A tyrosine stood on one helix of the target, an SCP2 domain-containing protein from Candidatus Thermoplasmatota, offering both a ring to pack against and a hydroxyl for hydrogen bonding. Facing it was a 65-residue, three-helix minibinder. Nothing here was measured: all structures and effects on binding were predicted.

Target sequence: MQYVREKLEEARRILAERPELAERLRKRPRKALIRVGEEELLLDTATLEELDSGEPDIVLETDEETFWSIVRGELDAGVAYLSGRVRVKASLADKVYFGKVLKTILEEKA

Starting binder: SEEEELRRELRRLMVEFIPLMARRGASPAAVEALRIALERGDEDAADVYFVSSFSSFLKRKRSSS

The two are predicted to dock like this:
Amino acid sequence: MQYVREKLEEARRILAERPELAERLRKRPRKALIRVGEEELLLDTATLEELDSGEPDIVLETDEETFWSIVRGELDAGVAYLSGRVRVKASLADKVYFGKVLKTILEEKA
Amino acid sequence: SEEEELRRELRRLMVEFIPLMARRGASPAAVEALRIALERGDEDAADVYFVSSFSSFLKRKRSSS
Repeated sequence: MQYVREKLEEARRILAERPELAERLRKRPRKALIRVGEEELLLDTATLEELDSGEPDIVLETDEETFWSIVRGELDAGVAYLSGRVRVKASLADKVYFGKVLKTILEEKA
Repeated sequence: SEEEELRRELRRLMVEFIPLMARRGASPAAVEALRIALERGDEDAADVYFVSSFSSFLKRKRSSS
């Protein structure tokens, strides 16, 4: 789970440089649980800070082998989802909202 | 309705995202996964859209300097 915490720190630095994106996240606060194998991390999507407890609105679950295969680029996350190796629990609205935020970040890299 | 508008927005985003990924050199498997999810229905389409976008963020850990 240390890798996920490092990515969250990196994301917080990006948001500090992009206050308009930080504001967009603050308008729709959610609790997201990321589970990798037997380890999990709960975070506040508005701040990207780790939380000690709370009922998640969004759950992303995968096993350790699948997680590292995705990180290393050996397995596509969409393929993993279709194979039942990644599970998602979230409202349709949340999936669209947060997908758009990530897409906006990707578009700026083009 | 709000739900109907949201489903239309999802389909539009997916239609835009698939060719964008292909132009950026995404693997055929990644593009195919998006297409399959879109054919299965809005819930699978939303899940694949979300996990694919999120995974791209996770994979940003590589030497760029």

The tyrosine was the target's Tyr81, and the binder's third helix lay against it and the target's Lys95. Each design added binder mutations to the template, meaning the best design so far, and was compared with it.

## Design 1: positions 33, 58 and 60

Predicted binding after alanine 33 to phenylalanine, leucine 58 to phenylalanine and arginine 60 to leucine was reduced. Phe58 and Leu60 both packed on the target's Tyr3, while Phe33 shifted from the target's Gly78 toward Leu82. The binder's Ile36 lost that leucine, and its Glu43 lost a salt bridge to the target's Lys95, perhaps outweighing the new packing. The starting binder remained the template.

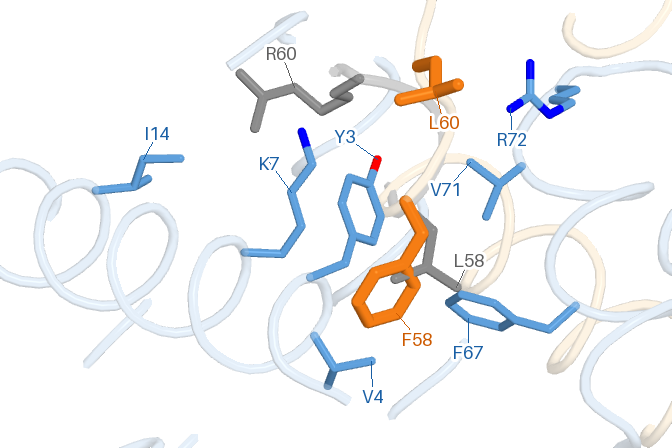
Leucine 58 to phenylalanine and arginine 60 to leucine near the target's Tyr3, Lys7 and Val71, with old side chains gray, new ones orange and target residues blue. Only one of the repeated predictions is pictured each time, with dashes for its possible hydrogen bonds; the description keeps to bonds found in a majority of the models.

## Design 2: positions 30, 50 and 58

With alanine 30 to leucine, phenylalanine 50 to methionine and leucine 58 to valine, predicted binding stayed about level. Met50 kept the target's Ile58, Val88 and Lys95 but gave up Leu60 and Phe98. Val58 picked up the target's Phe67 and Val71, while Leu30 only grazed its Asp76. Gains and losses may have cancelled, and the template stood.

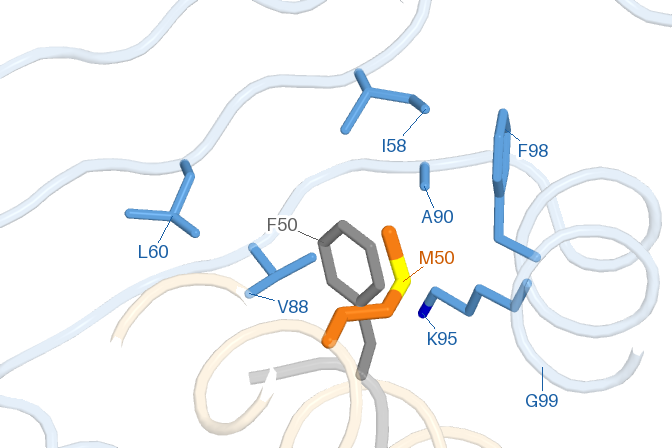
Phenylalanine 50 to methionine among the target's Ile58, Leu60, Val88 and Phe98.

## Design 3: positions 44 and 46

The thing to know about aspartate 44 to leucine with alanine 46 to glutamine is that the pair weakened the modelled interaction. Asp44 had hydrogen-bonded to the target's Tyr81, whereas the nonpolar Leu44 packed on its Leu82. Gln46 gained a hydrogen bond to the target's Lys95, but the binder's Ala33 and Ile36 lost their packing, which may have mattered more. Neither mutation was kept.

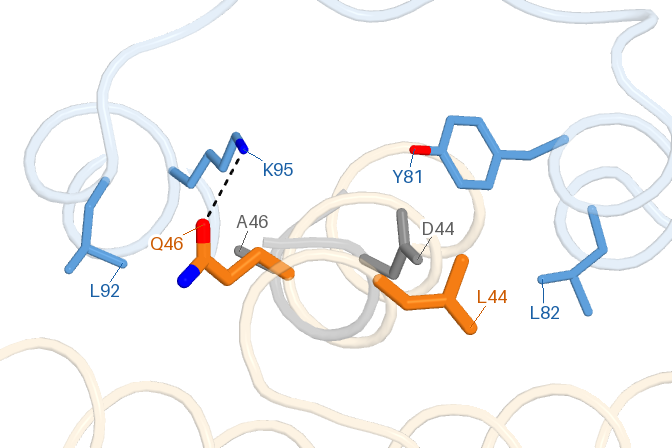
Aspartate 44 to leucine and alanine 46 to glutamine beside the target's Tyr81, Leu82 and Lys95.

## Design 4: positions 13 and 51

After leucine 13 to tyrosine and valine 51 to lysine, predicted binding fell sharply. Leu13 had rested on the target's Lys100, and Val51 on its Ala77. The new complex could not be placed reliably, leaving no contacts to interpret. A charge in a nonpolar spot is one plausible cause, though the larger tyrosine could also have interfered. Both were dropped.

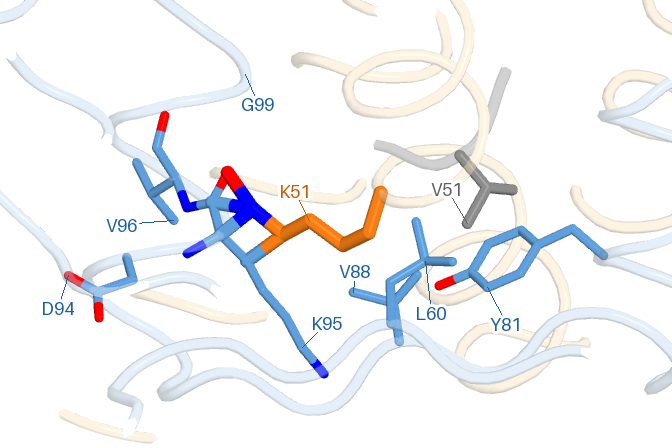
Valine 51 to lysine, drawn with the target's Tyr81, Val88 and Lys95.

## Design 5: positions 56 and 60

What happened to predicted binding with serine 56 to methionine and arginine 60 to glutamine was very little. The old residues had only brushed the target. Met56 now packed on its Leu106 and Gln60 on its Tyr3, but this extra contact brought no evident benefit, and the template was unchanged.

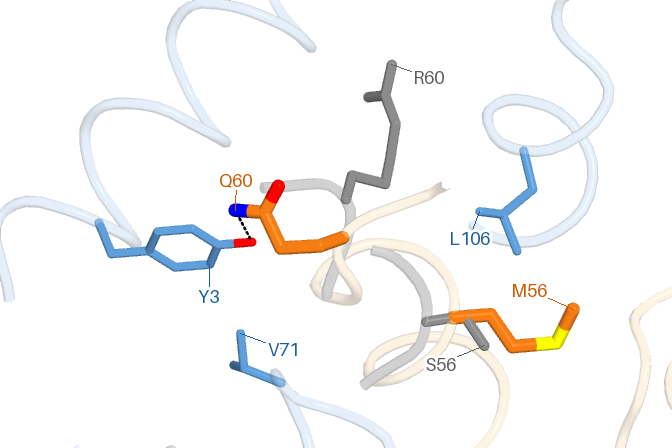
Serine 56 to methionine and arginine 60 to glutamine near the target's Leu106 and Tyr3, with the old binder laid onto the new pose.

## Design 6: positions 49, 50 and 61

Together, tyrosine 49 to phenylalanine, phenylalanine 50 to leucine and lysine 61 to arginine strengthened the modelled interaction. Lacking the hydroxyl, Phe49 extended its packing from the target's Gly99 to Lys100 and Lys103, whose long carbon chains can suit a nonpolar ring. Leu50 kept only the target's Lys95 and Phe98, and Arg61 hardly reached the target. The binder's first helix also gained packing on the target's Lys103 and Glu107, suggesting better overall seating. No mutation could be credited alone, and all three entered the template.

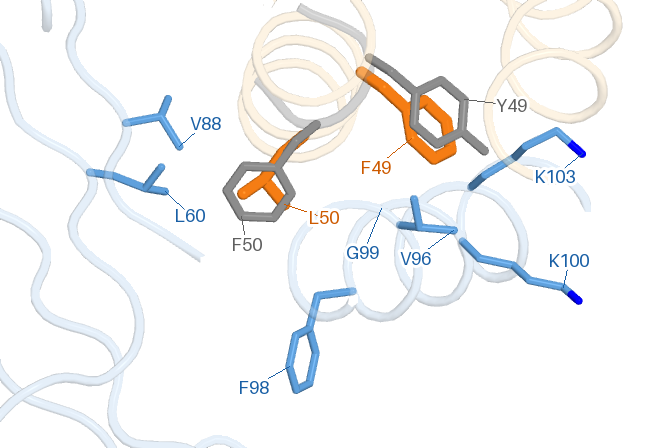
Tyrosine 49 to phenylalanine and phenylalanine 50 to leucine by the target's Phe98, Gly99, Lys100 and Lys103.

## Design 7: positions 9 and 47

Predicted binding after glutamate 9 to tyrosine and aspartate 47 to glutamate was reduced. Glu47 preserved the aspartate's contacts, including the hydrogen bond to the target's Tyr81 and the salt bridge to its Lys95. Tyr9 traded a salt bridge with the target's Lys100 for packing on Val96. That trade was the more visible suspect, although the longer acid might also have fitted less well. The template stood.

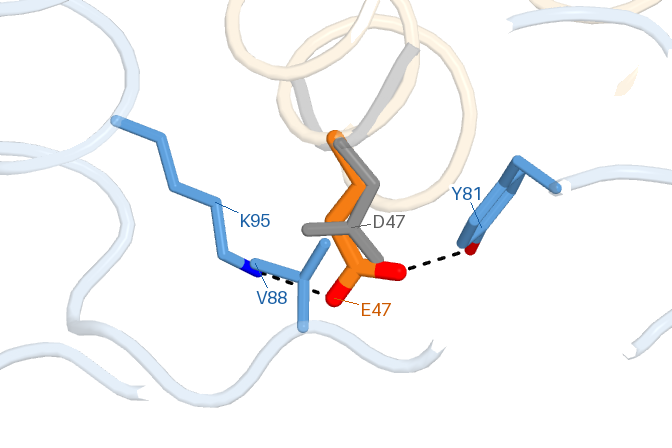
Aspartate 47 to glutamate beside the target's Tyr81, Val88 and Lys95.

## Design 8: positions 16 and 58

With glutamate 16 to isoleucine and leucine 58 to methionine, predicted binding went down. Glu16 had formed a salt bridge with the target's Lys103, despite lying near its like-charged Glu107, and Ile16 found no lasting partner. Met58 kept a backbone hydrogen bond to the target's Tyr3 but lost one to Lys7. Either loss could have contributed, and neither mutation was retained.

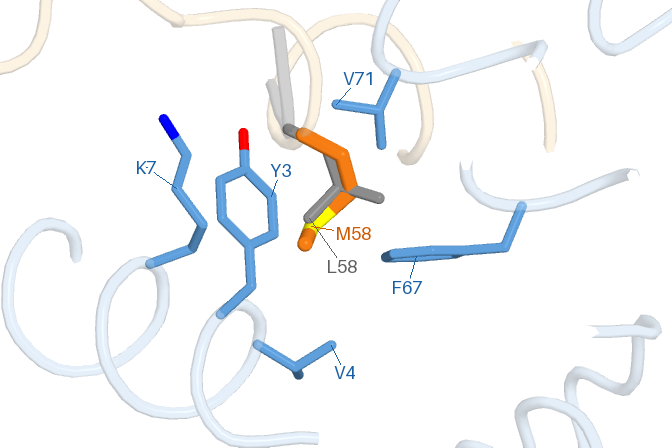
Leucine 58 to methionine near the target's Tyr3, Val4 and Lys7.

## Design 9: positions 47 and 49

Aspartate 47 to valine, paired with phenylalanine 49 to leucine, greatly weakened the modelled interaction. Val47 still packed on the target's Val88 and Lys95 but could supply neither the hydrogen bond to Tyr81 nor the salt bridge. Leu49 left the target's Gly99, Lys100 and Lys103 for Gly78. Polar pairing and ring packing vanished together, so their costs could not be separated. The design was set aside.

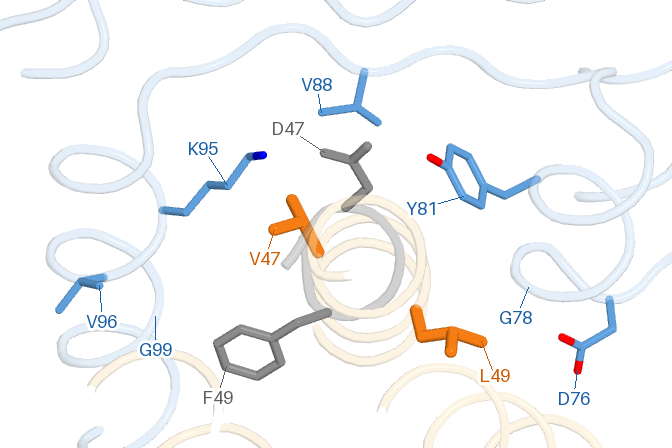
Aspartate 47 to valine and phenylalanine 49 to leucine with the target's Gly78, Tyr81, Lys95 and Gly99.

## Design 10: positions 6 and 36

After leucine 6 to methionine and isoleucine 36 to glutamate, predicted binding declined. Leu6 had covered the target's Leu92, Ala93 and Val96, while Met6 reached only Leu92. Glu36 still touched the target's Leu82, but put a charge against a hydrophobic side chain, probably a poorer match. The binder's Glu16 also lost its salt bridge to the target's Lys103. Both mutations were dropped.

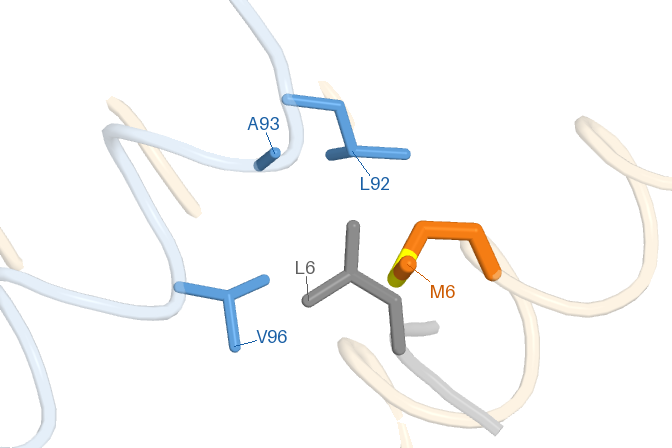
Leucine 6 to methionine against the target's Leu92, Ala93 and Val96.

## Design 11: positions 13, 47 and 48

What happened to predicted binding with leucine 13 to glycine, aspartate 47 to threonine and valine 48 to isoleucine was a steep drop. Gly13 had no side chain to lay along the target's Lys100 and Lys103. Thr47 hydrogen-bonded to the target's Lys95 but lost the salt bridge and the hydrogen bond to Tyr81. Ile48 added packing on the target's Gly78 and Leu82, apparently too little to compensate. The template stood.

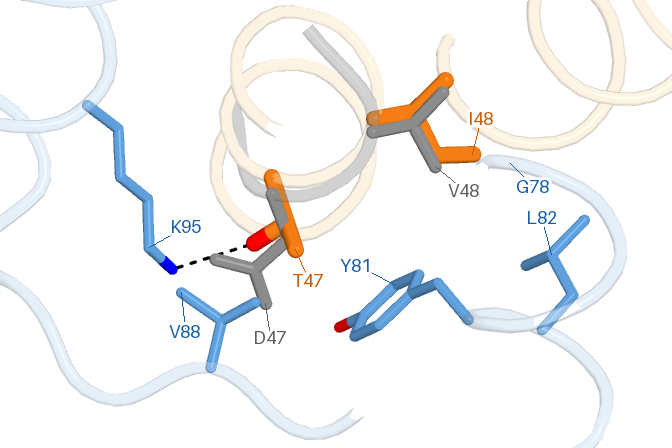
Aspartate 47 to threonine and valine 48 to isoleucine around the target's Tyr81, Leu82 and Lys95.

## Design 12: positions 43 and 47

The combination of glutamate 43 to leucine and aspartate 47 to asparagine weakened the modelled interaction. Position 43 made only glancing contact before and after. Asn47 resembled aspartate in shape and hydrogen-bonded to the target's Tyr81 and Lys95, but could not form a salt bridge. This hinted that the charge mattered, although the pose also shifted and a second acid had been removed. Neither mutation was kept.

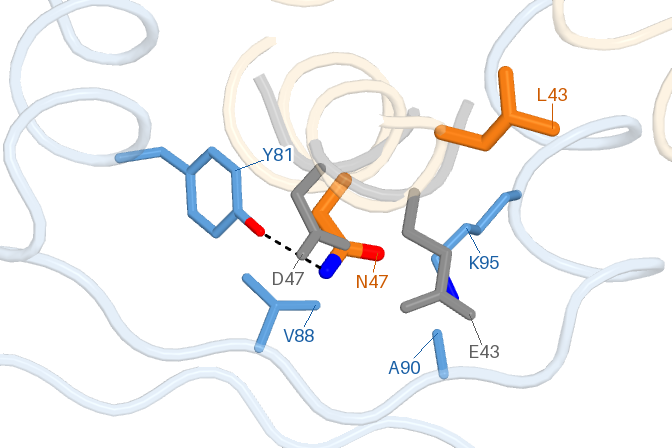
Glutamate 43 to leucine and aspartate 47 to asparagine near the target's Tyr81 and Lys95.

## Design 13: positions 44 and 60

Predicted binding after aspartate 44 to serine and arginine 60 to proline was essentially unchanged. Ser44 gave up the hydrogen bond to the target's Tyr81. Pro60 lost the arginine's backbone hydrogen bond to the target's Lys7 and salt bridge to its Glu10, while the binder's Lys59 gained a backbone bond to Lys7. The lost contacts seemed dispensable or replaceable, suggesting that Asp44's bond alone did not explain design 3. The template was unchanged.

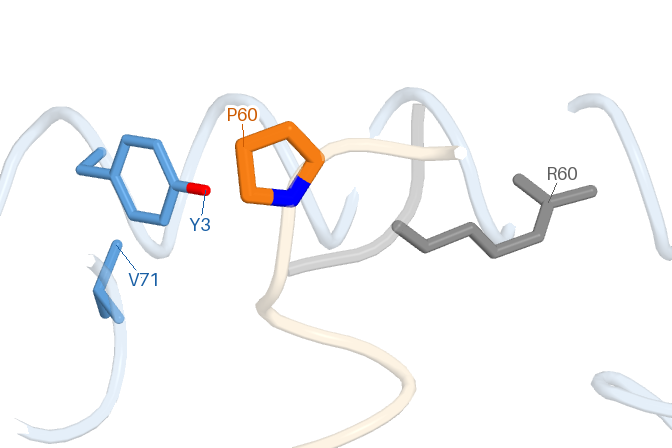
Arginine 60 to proline near the target's Tyr3 and Val71, with the old binder laid onto the new pose.

## Design 14: positions 6 and 60

With leucine 6 to isoleucine and arginine 60 to aspartate, predicted binding went up. Ile6 covered the same Leu92, Ala93 and Val96 of the target as leucine had. Position 60 reversed its charge and changed partners, leaving the target's Lys7 and Glu10 for a salt bridge with Lys109. That pairing was a plausible source of the gain, though a better fit of isoleucine could not be excluded. Both mutations joined the template.

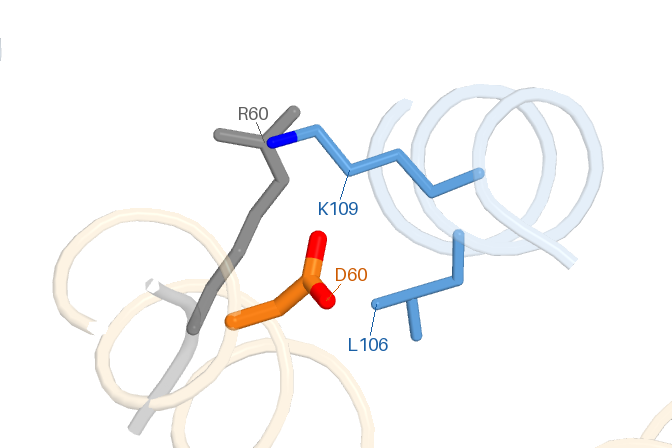
Arginine 60 to aspartate by the target's Leu106 and Lys109, with the old binder laid onto the new pose.

## Design 15: positions 47 and 57

The thing to know about aspartate 47 to threonine with phenylalanine 57 to leucine is that they severely weakened the modelled interaction. Thr47 again lacked the hydrogen bond to the target's Tyr81 and the salt bridge to its Lys95. The smaller Leu57 left the target's Leu102 and Ile105 for Leu106, and the binder's Asp60 lost its packing on the target's Lys109. The echo of design 11 pointed toward position 47 without isolating it. The template stood.

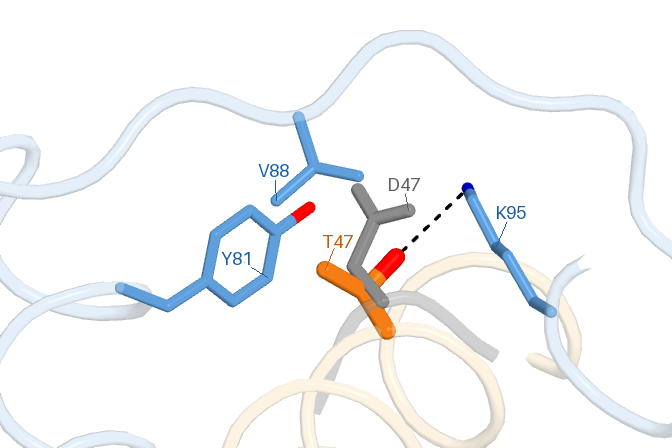
Aspartate 47 to threonine beside the target's Tyr81, Val88 and Lys95.

## Design 16: positions 7, 37 and 46

After arginine 7 to phenylalanine, alanine 37 to proline and alanine 46 to glycine, predicted binding was greatly reduced. Phe7 lost the arginine's packing on the target's Leu92, Gly46 only skimmed its Lys95, and Pro37 made no lasting contact. The binder's Ile36 and Arg40 also came away from the target's Leu82. Proline and glycine both tend to destabilize helices, which may have compounded these losses. None was kept.

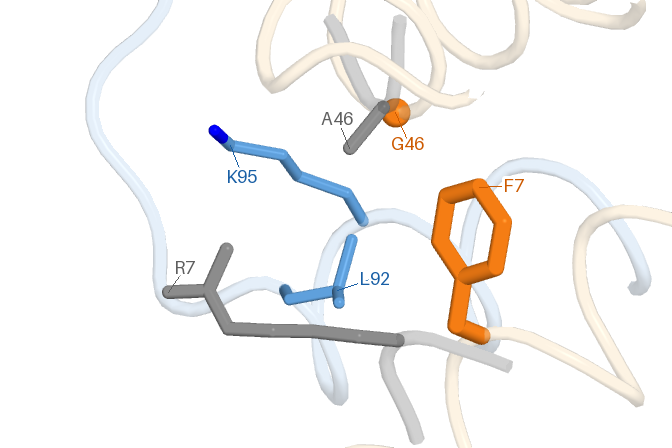
Arginine 7 to phenylalanine and alanine 46 to glycine near the target's Leu92 and Lys95.

## What the predictions favored

The best binder was design 14, carrying Ile6, Phe49, Leu50, Asp60 and Arg61, and it was predicted to bind far better than the start.

Final binder: SEEEEIRRELRRLMVEFIPLMARRGASPAAVEALRIALERGDEDAADVFLVSSFSSFLKDRRSSS

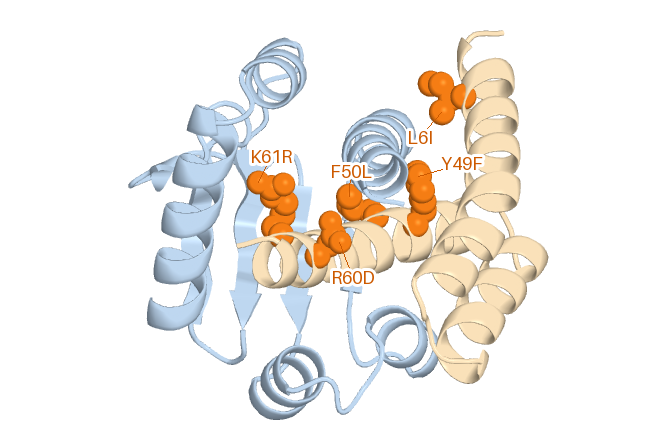
The final complex, with the target pale blue, the binder pale orange and side chains that differ from the start as orange spheres.

Mutations always came in groups, so these preferences are inferences. The predictions favored aspartate at binder position 47, linking the target's Tyr81 and Lys95. Every design replacing it fared worse, especially those with valine or threonine. They also favored acids at binder positions 9, 16 and 60, facing the target's Lys100, Lys103 and Lys109.

Nonpolar side chains carried much of the remaining modelled interface: isoleucine at 6 on the target's Leu92, Ala93 and Val96; leucine at 13 and phenylalanine at 49 along its Lys100 and Lys103; leucine at 50 on its Phe98; and phenylalanine at 57 on its Leu102 and Ile105. Binder positions 44, 56 and 60 tolerated some variation.

The predictions argued against charges at the binder's nonpolar positions 36 and 51, against glycine or proline in the body of its helices, and against trading salt bridges to the target's lysines for extra hydrophobic bulk.